Redesigning a minibinder against a cyanobacterial ferredoxin

A phenylalanine on a short helix, with two methionines close by and a lysine-rich tail not far away, marks the site on our target, a ferredoxin from Cyanobacteriota. The binder is a helical protein of 93 residues. All structures and binding outcomes here are computed predictions, and none should be taken as a laboratory result.

The target sequence is: MPTIKFVKEDAEVTAADGANLRQKAIDNGVDIYTFTGKMMNCGGYGQCALCVVEIAEGLENLSPRTAVEEKKLKKRPSNCRLACQTLVNGPISVVTKPKKKK

The starting binder is: SNEREARAKRAFRELFNRFEKVFDEKMERGEKMSDDEAVELFFKLIEEMKKENPGERAMNDFMEEFNKLSLDEKENVALEMLDIVEDRWEERQ

Predicted starting complex, target first:
Amino acid sequence: MPTIKFVKEDAEVTAADGANLRQKAIDNGVDIYTFTGKMMNCGGYGQCALCVVEIAEGLENLSPRTAVEEKKLKKRPSNCRLACQTLVNGPISVVTKPKKKK
Amino acid sequence: SNEREARAKRAFRELFNRFEKVFDEKMERGEKMSDDEAVELFFKLIEEMKKENPGERAMNDFMEEFNKLSLDEKENVALEMLDIVEDRWEERQ
Repeated sequence: MPTIKFVKEDAEVTAADGANLRQKAIDNGVDIYTFTGKMMNCGGYGQCALCVVEIAEGLENLSPRTAVEEKKLKKRPSNCRLACQTLVNGPISVVTKPKKKK
Repeated sequence: SNEREARAKRAFRELFNRFEKVFDEKMERGEKMSDDEAVELFFKLIEEMKKENPGERAMNDFMEEFNKLSLDEKENVALEMLDIVEDRWEERQ
């Protein structure tokens, strides 16, 4: 079973293949949203692109990027994903709330 | 709790709409908004909204949550708002 490591939270969770990254974070008490994200997000239905995470390791173990991700993540590094659009099929390391300012 | 959350989000949406309007007007003039200008505008708009409707539930619910943030975190909200309006402006070009 794949392991999801949340780097900032120093937490590790196991997930079945195909687990939704956003849902696993929520179910395990990992807060993926900034204040702005909490105020503007629409409950994870994919309508607002505010669940951005950076994949430090294991990017190849994830479902392919969706059309929504391709559009919304154009200005982000290529190892960023929308947690709500991401299925986990192998071990990964995740950085929540990646800084955009640079 | 759901009603409070919804009210806080409504106040935040109004703040965002006012912020985007000022940002868009600046972009129409061929200008750019700096990080410092964004932070200044953000706090200015919060103060204006507080004065326009003192005691409004939505604004109070928003301020209650917002005031849990440190100053650095509050400024980061403004900078995230700037990023969002910049992205939205570019999508409309």

At the outset, the binder's first, third and fourth helices gather around the target's Phe35, Thr36, Met39 and Met40. Each candidate is made from the parent sequence, the best design so far, and compared with it. Mutated residues always belong to the binder, and the residues they touch belong to the target.

The first candidate has tyrosine in place of Phe12, which lies in helix 1 against the target's Phe35, Thr36, Met39 and Met40, and leucine in place of Val77, which meets Phe35 from helix 4. It ranks worse, and the model cannot place it reliably. Either an added hydroxyl or a longer aliphatic side chain might disturb a close fit.

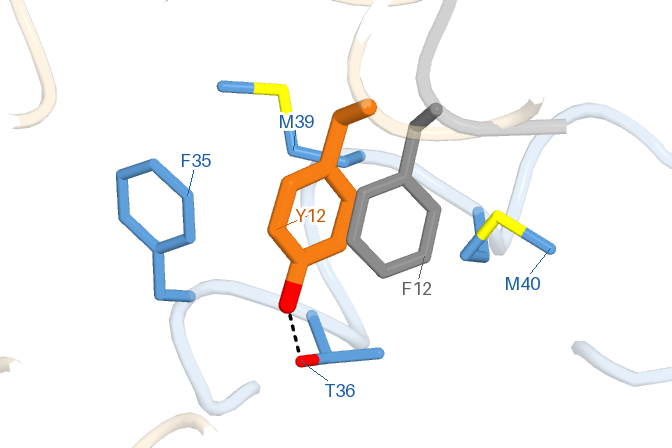
Tyrosine in place of Phe12 beside Phe35, Thr36, Met39 and Met40, with the old side chain gray, the new one orange and the target's residues blue. The close-ups each come from a single predicted structure, whose polar contacts are dashed; a bond that most other predictions lack is treated as absent in the text.

Next come glutamate in place of Leu69, a loop residue touching Phe35, and serine in place of Glu80, which hydrogen-bonds from helix 4 to Thr34 and Thr36. The ranking is about level, so the parent stays. Glu69 still touches Phe35, while Ser80 keeps the bond to Thr36 but loses Thr34. A small polar side chain may be enough here.

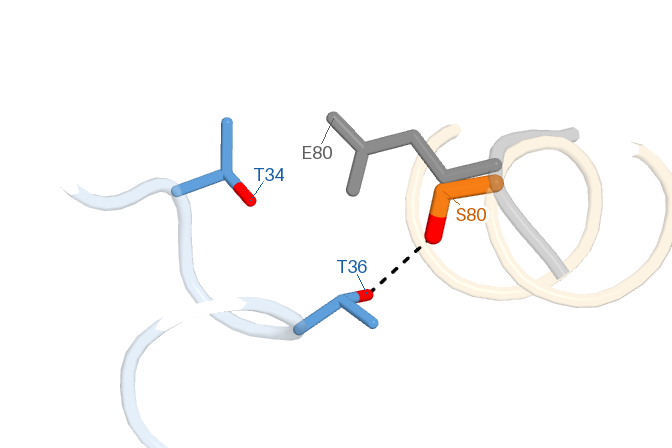
Serine in place of Glu80, with the target's Thr34 and Thr36.

Tyrosine in place of Glu65, in helix 3, is paired with leucine in place of Val77. Both original residues rest on Phe35. By the model, this candidate is far less likely to bind, and no dependable complex emerges. Leu77 is now common to two setbacks, which hints at crowding around Phe35, though it is never tested alone.

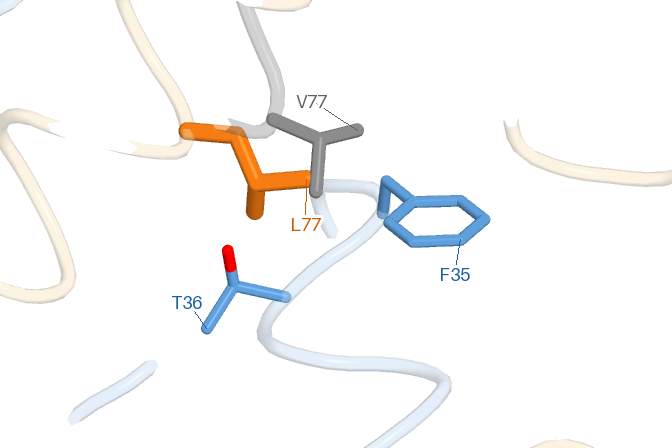
Leucine in place of Val77, with the target's Phe35 and Thr36.

Another candidate carries tyrosine in place of Phe62 in helix 3, valine in place of Leu69 and arginine in place of Glu80. The first two originals contact Phe35, and the third bonds to the threonines. It ranks far worse, with no trustworthy placement. Arginine may be unwelcome near the target's basic tail, but the changes around Phe35 could matter as much.

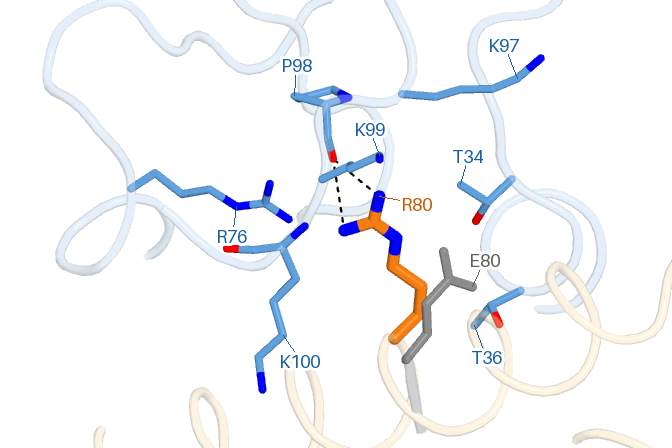
Arginine in place of Glu80, with the target's Thr34, Thr36, Arg76 and Lys97 through Lys100.

Now we put phenylalanine in place of Ala8, which touches Met39 from helix 1, and asparagine in place of Glu80, the threonines' partner. The result ranks worse, and its position on the target is uncertain. Since serine is tolerated at position 80, the large ring at position 8 is a plausible cause, although asparagine is not cleared.

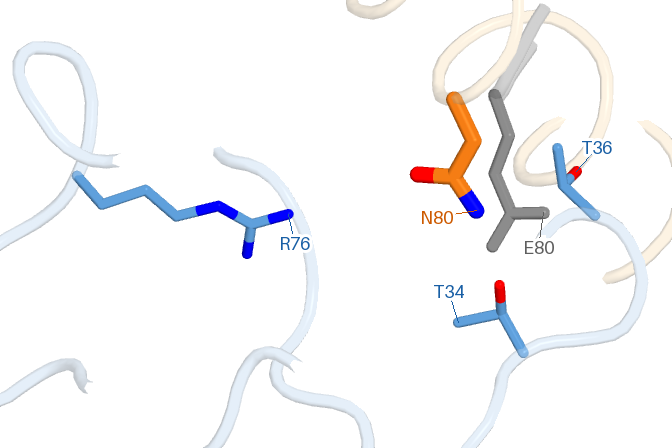
Asparagine in place of Glu80, with the target's Thr34, Thr36 and Arg76.

Tryptophan in place of Phe66, a helix 3 contact of Phe35, comes with glutamine in place of Asn76, which has no lasting contact from helix 4. This candidate ranks better and becomes the parent sequence. Trp66 stays on Phe35, while Gln76 lies against Lys99 and Lys100 and hydrogen-bonds to the backbone of Lys100, perhaps thanks to its extra methylene. Elsewhere, the binder's Lys9 gains a bond to Asn41 and its Glu65 reaches Met39, while its Ile84 leaves Met40. Neither mutation can take sole credit.

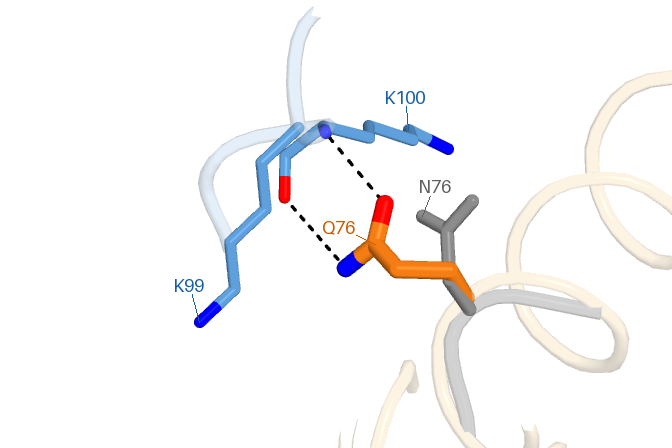
Glutamine in place of Asn76 beside the target's Lys99 and Lys100, with the old binder overlaid on the new pose.

From this parent we try leucine in place of Lys9, which touches Met39 and bonds to Asn41, and arginine in place of Glu90, which forms a salt bridge from helix 4 to Lys74. The model finds it less likely to bind. Leu9 keeps only Met39, and Arg90 finds no regular partner. Losing these polar links probably contributes.

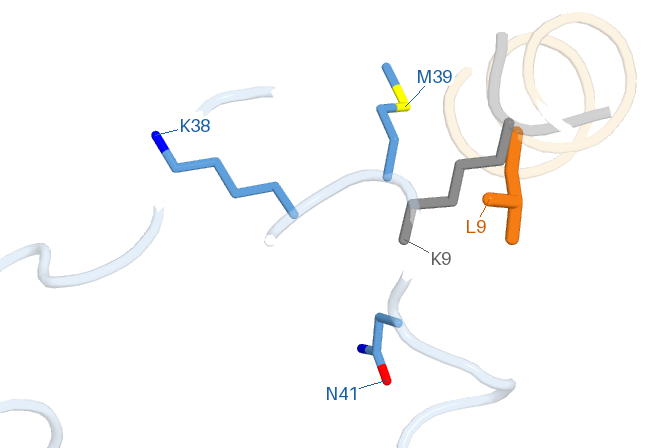
Leucine in place of Lys9, with the target's Lys38, Met39 and Asn41.

The following candidate has phenylalanine in place of Trp66, next to Phe35, and aspartate in place of Gln76, which holds the target's tail. It ranks much as the parent does and is set aside. Phe66 touches Phe35, and Asp76 trades the backbone bond for a salt bridge to Lys99. New bridges from the binder's Asp87 and Glu90 may offset the lost bond to Asn41.

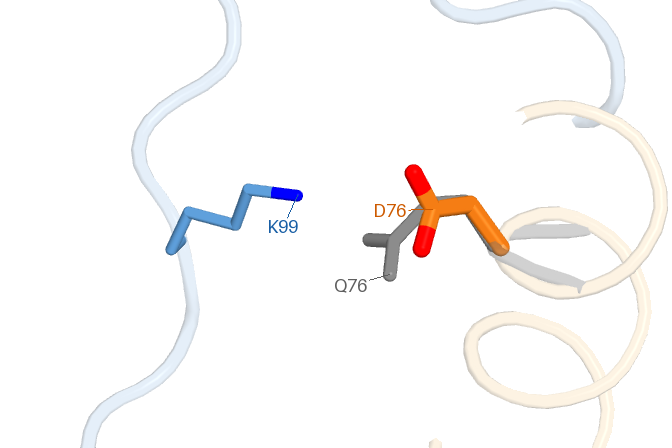
Aspartate in place of Gln76 beside the target's Lys99, with the old binder overlaid on the new pose.

Two acids in helix 4 change length: glutamate in place of Asp72, which pairs with Lys99, and aspartate in place of Glu91, which pairs with the target's Lys71 and Lys72. The ranking hardly moves, and the parent remains. Glu72 holds Lys99, while Asp91 bridges only to Lys71. Flexible lysines seem to accommodate either length.

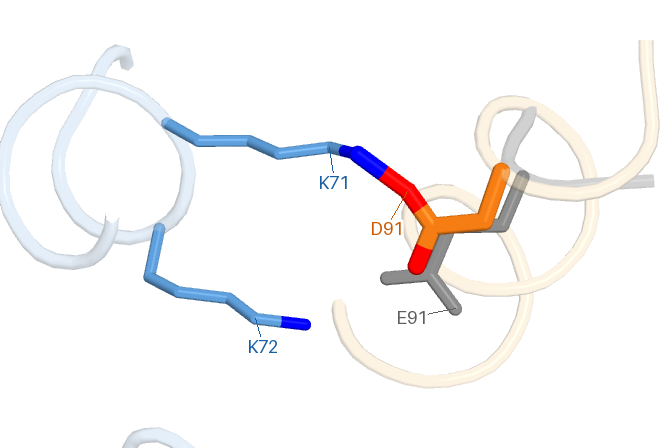
Aspartate in place of Glu91, with the target's Lys71 and Lys72.

Tyrosine in place of Phe12, on the hydrophobic patch, returns alongside glutamate in place of Gln76, at the tail. By the model, binding is about as likely as before, so neither is kept. Tyr12 preserves the ring's contacts and adds a hydrogen bond to Thr36, while Glu76 lets go of the tail. Tyrosine can evidently fit, casting more suspicion on Leu77 in the first candidate.

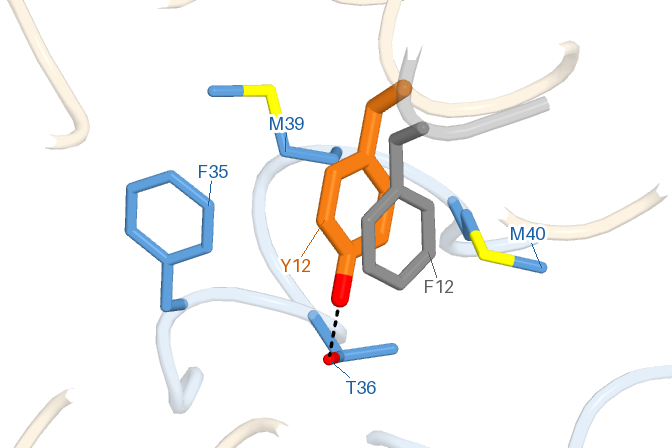
Tyrosine in place of Phe12, with the target's Phe35, Thr36, Met39 and Met40.

We then combine lysine in place of Asp61, a helix 3 residue without regular contacts, leucine in place of Phe62, on Phe35, and aspartate in place of Glu75, which bridges from helix 4 to Lys102. The candidate ranks about even and is not adopted. Lys61 stays clear, Leu62 touches both Phe35 and Met39, and Asp75 only grazes Lys102. Position 62 apparently does not need a ring.

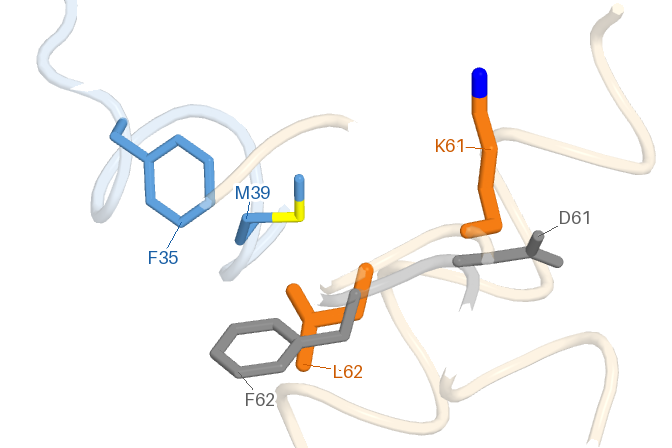
Leucine in place of Phe62 and lysine in place of Asp61, with the target's Phe35 and Met39.

Tyrosine in place of Phe12, against the hydrophobic patch, is now joined by leucine in place of Glu80, which bonds to Thr34 and Thr36. This pairing ranks worse. Tyr12 no longer meets Thr36, and Leu80 touches it but cannot hydrogen-bond. Because tyrosine is tolerated in another pairing, the loss of a polar group at position 80 is the likelier cause.

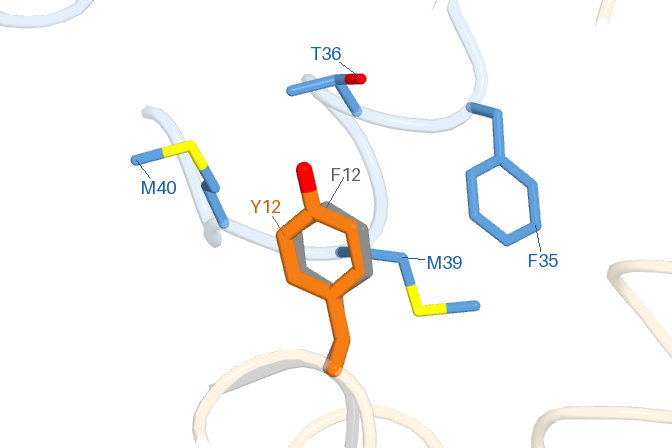
Tyrosine in place of Phe12, shown against the target's Phe35, Thr36, Met39 and Met40.

Further along helix 4, we put arginine in place of Glu86, which bridges to the target's Lys75, and threonine in place of Asp87, which brushes its Lys72. Binding becomes less likely, by the model. Arg86 sets a positive charge near Lys75, Thr87 has no stable contact, and the binder's Glu90 loses Lys74. Attraction has probably turned to repulsion.

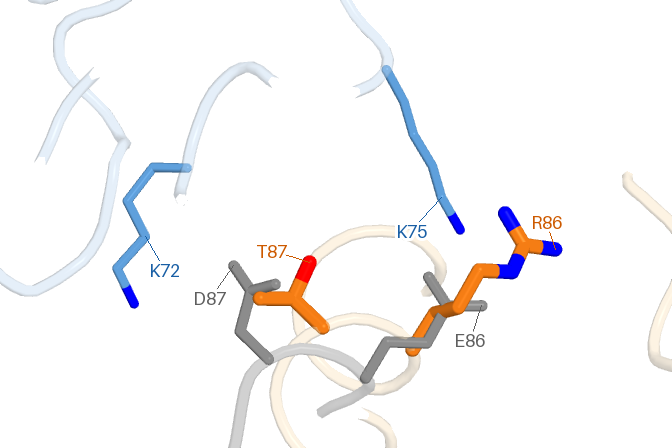
Arginine in place of Glu86 and threonine in place of Asp87, with the target's Lys72 and Lys75.

The next candidate has leucine in place of Glu75, glutamate in place of Asp83 and valine in place of Glu91. These helix 4 acids bridge to the target's Lys102, its Lys100, and its Lys71 and Lys72, respectively. It ranks worse. Glu83 keeps its bridge, but Leu75 and Val91 lose their partners, suggesting that these lysines favor acids over hydrocarbon.

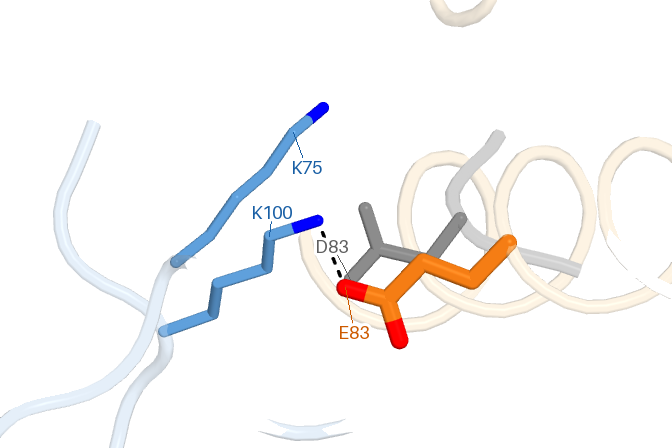
Glutamate in place of Asp83, with the target's Lys75 and Lys100.

Glutamine in place of Trp66, on Phe35, accompanies tyrosine in place of Asp72, the partner of Lys99. The model rates this candidate less likely to bind. Gln66 scarcely reaches Phe35, and Tyr72 leans on Lys99 without a salt bridge. Reduced hydrophobic packing, the missing charge or both could be responsible.

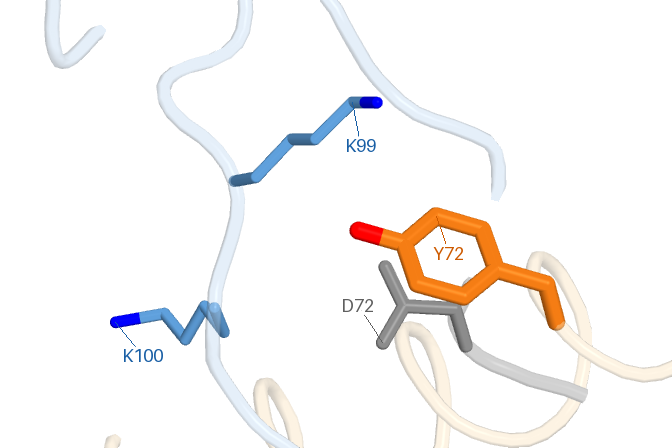
Tyrosine in place of Asp72, with the target's Lys99 and Lys100.

Here we take phenylalanine in place of Trp66, beside Phe35, lysine in place of Leu71, which has no regular contact from helix 4, and glutamate in place of Gln76, at the tail. The ranking is essentially unchanged, as is the parent. Phe66 meets Phe35, Lys71 of the binder stays clear, and Glu76 bridges to Lys99. Again, phenylalanine at 66 with an acid at 76 looks like an even trade.

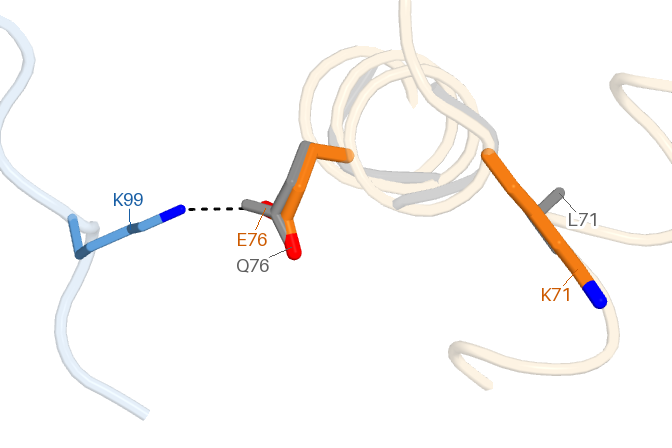
Glutamate in place of Gln76 and lysine in place of Leu71 with the target's Lys99, the old binder overlaid on the new pose.

Valine in place of Ala8, now only just touching Met39, comes with glutamate in place of Lys32, in a loop, and valine in place of Ile46, in helix 2. Neither of the latter two holds the target. The candidate ranks better, and all three mutations enter the parent sequence. Val8 settles against Met39 and the binder's Ile84 regains Met40, though Trp66 leaves Phe35. A modest gain in bulk may fill a gap. Glu32 and Val46 make no lasting contact but could act through overall charge or the fold.

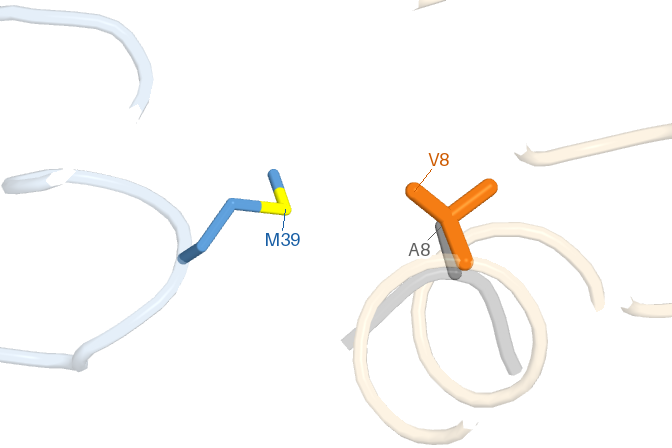
Valine in place of Ala8, with the target's Met39.

We next put glutamine in place of Phe12, on the hydrophobic patch, alanine in place of Asp72, paired with Lys99, and lysine in place of Glu90, paired with Lys74. This ranks far worse, and the model finds no convincing arrangement. Removing a central ring and two acids together is probably too much, but their shares cannot be separated.

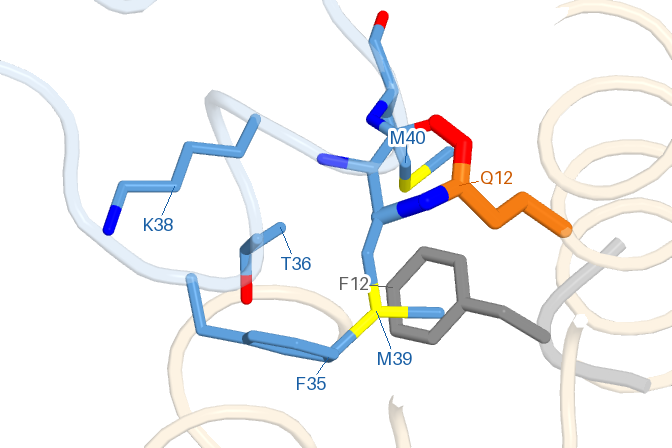
Glutamine in place of Phe12, with the target's Phe35, Thr36, Lys38, Met39 and Met40.

Leucine in place of Phe16, in helix 1, is combined with histidine in place of Leu82, in helix 4. Neither original contacts the target consistently in this parent, although Phe16 touched Met40 at the start. By the model, the candidate is more likely to bind, and it becomes the parent sequence. Leu16 rests on Met40, which its branched shape may suit better than a flat ring. His82 stays off the target, and contacts do not explain any part it plays.

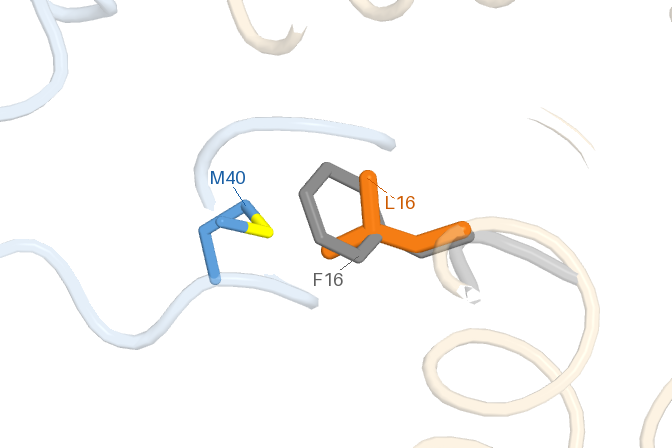
Leucine in place of Phe16, with the target's Met40.

This design is the best overall. It carries Val8, Leu16, Glu32, Val46, Trp66, Gln76 and His82, ranks far better than the start, and has a confidently predicted interface.

Its sequence is: SNEREARVKRAFRELLNRFEKVFDEKMERGEEMSDDEAVELFFKLVEEMKKENPGERAMNDFMEEWNKLSLDEKEQVALEMHDIVEDRWEERQ

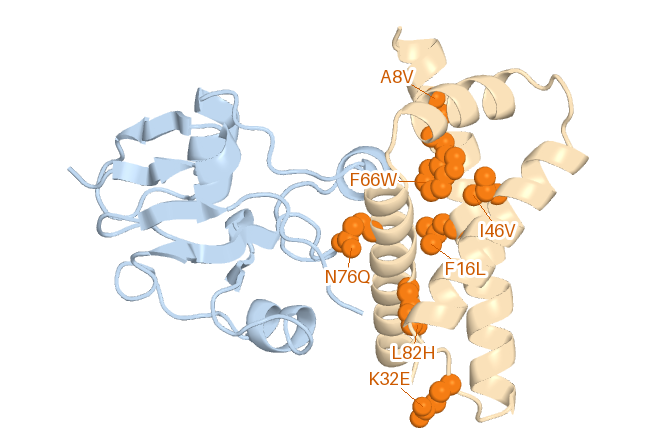
The final complex, with the target pale blue, the binder pale orange and side chains that differ from the start as orange spheres.

The predictions favor a close-fitting, largely hydrophobic surface over the target's Phe35, Met39 and Met40. On the binder, that means an aromatic ring at position 12, moderate aliphatic side chains at 8 and 16, phenylalanine or leucine at 62, and valine at 77. They also favor polar groups around this patch: Lys9 for the target's Asn41, glutamate or serine at 80 for its Thr36, and glutamine or an acid at 76 for its tail. Acids at binder positions 72, 75, 83, 86, 87 and 90 answer the target's lysines.

The changes to avoid, by the model, are extra bulk at 77, a large ring at 8, glutamine at 12 or 66, a side chain at 80 that cannot hydrogen-bond, and basic or hydrophobic replacements for the acids facing lysines. Each of these preferences is inferred from mutations made in combination.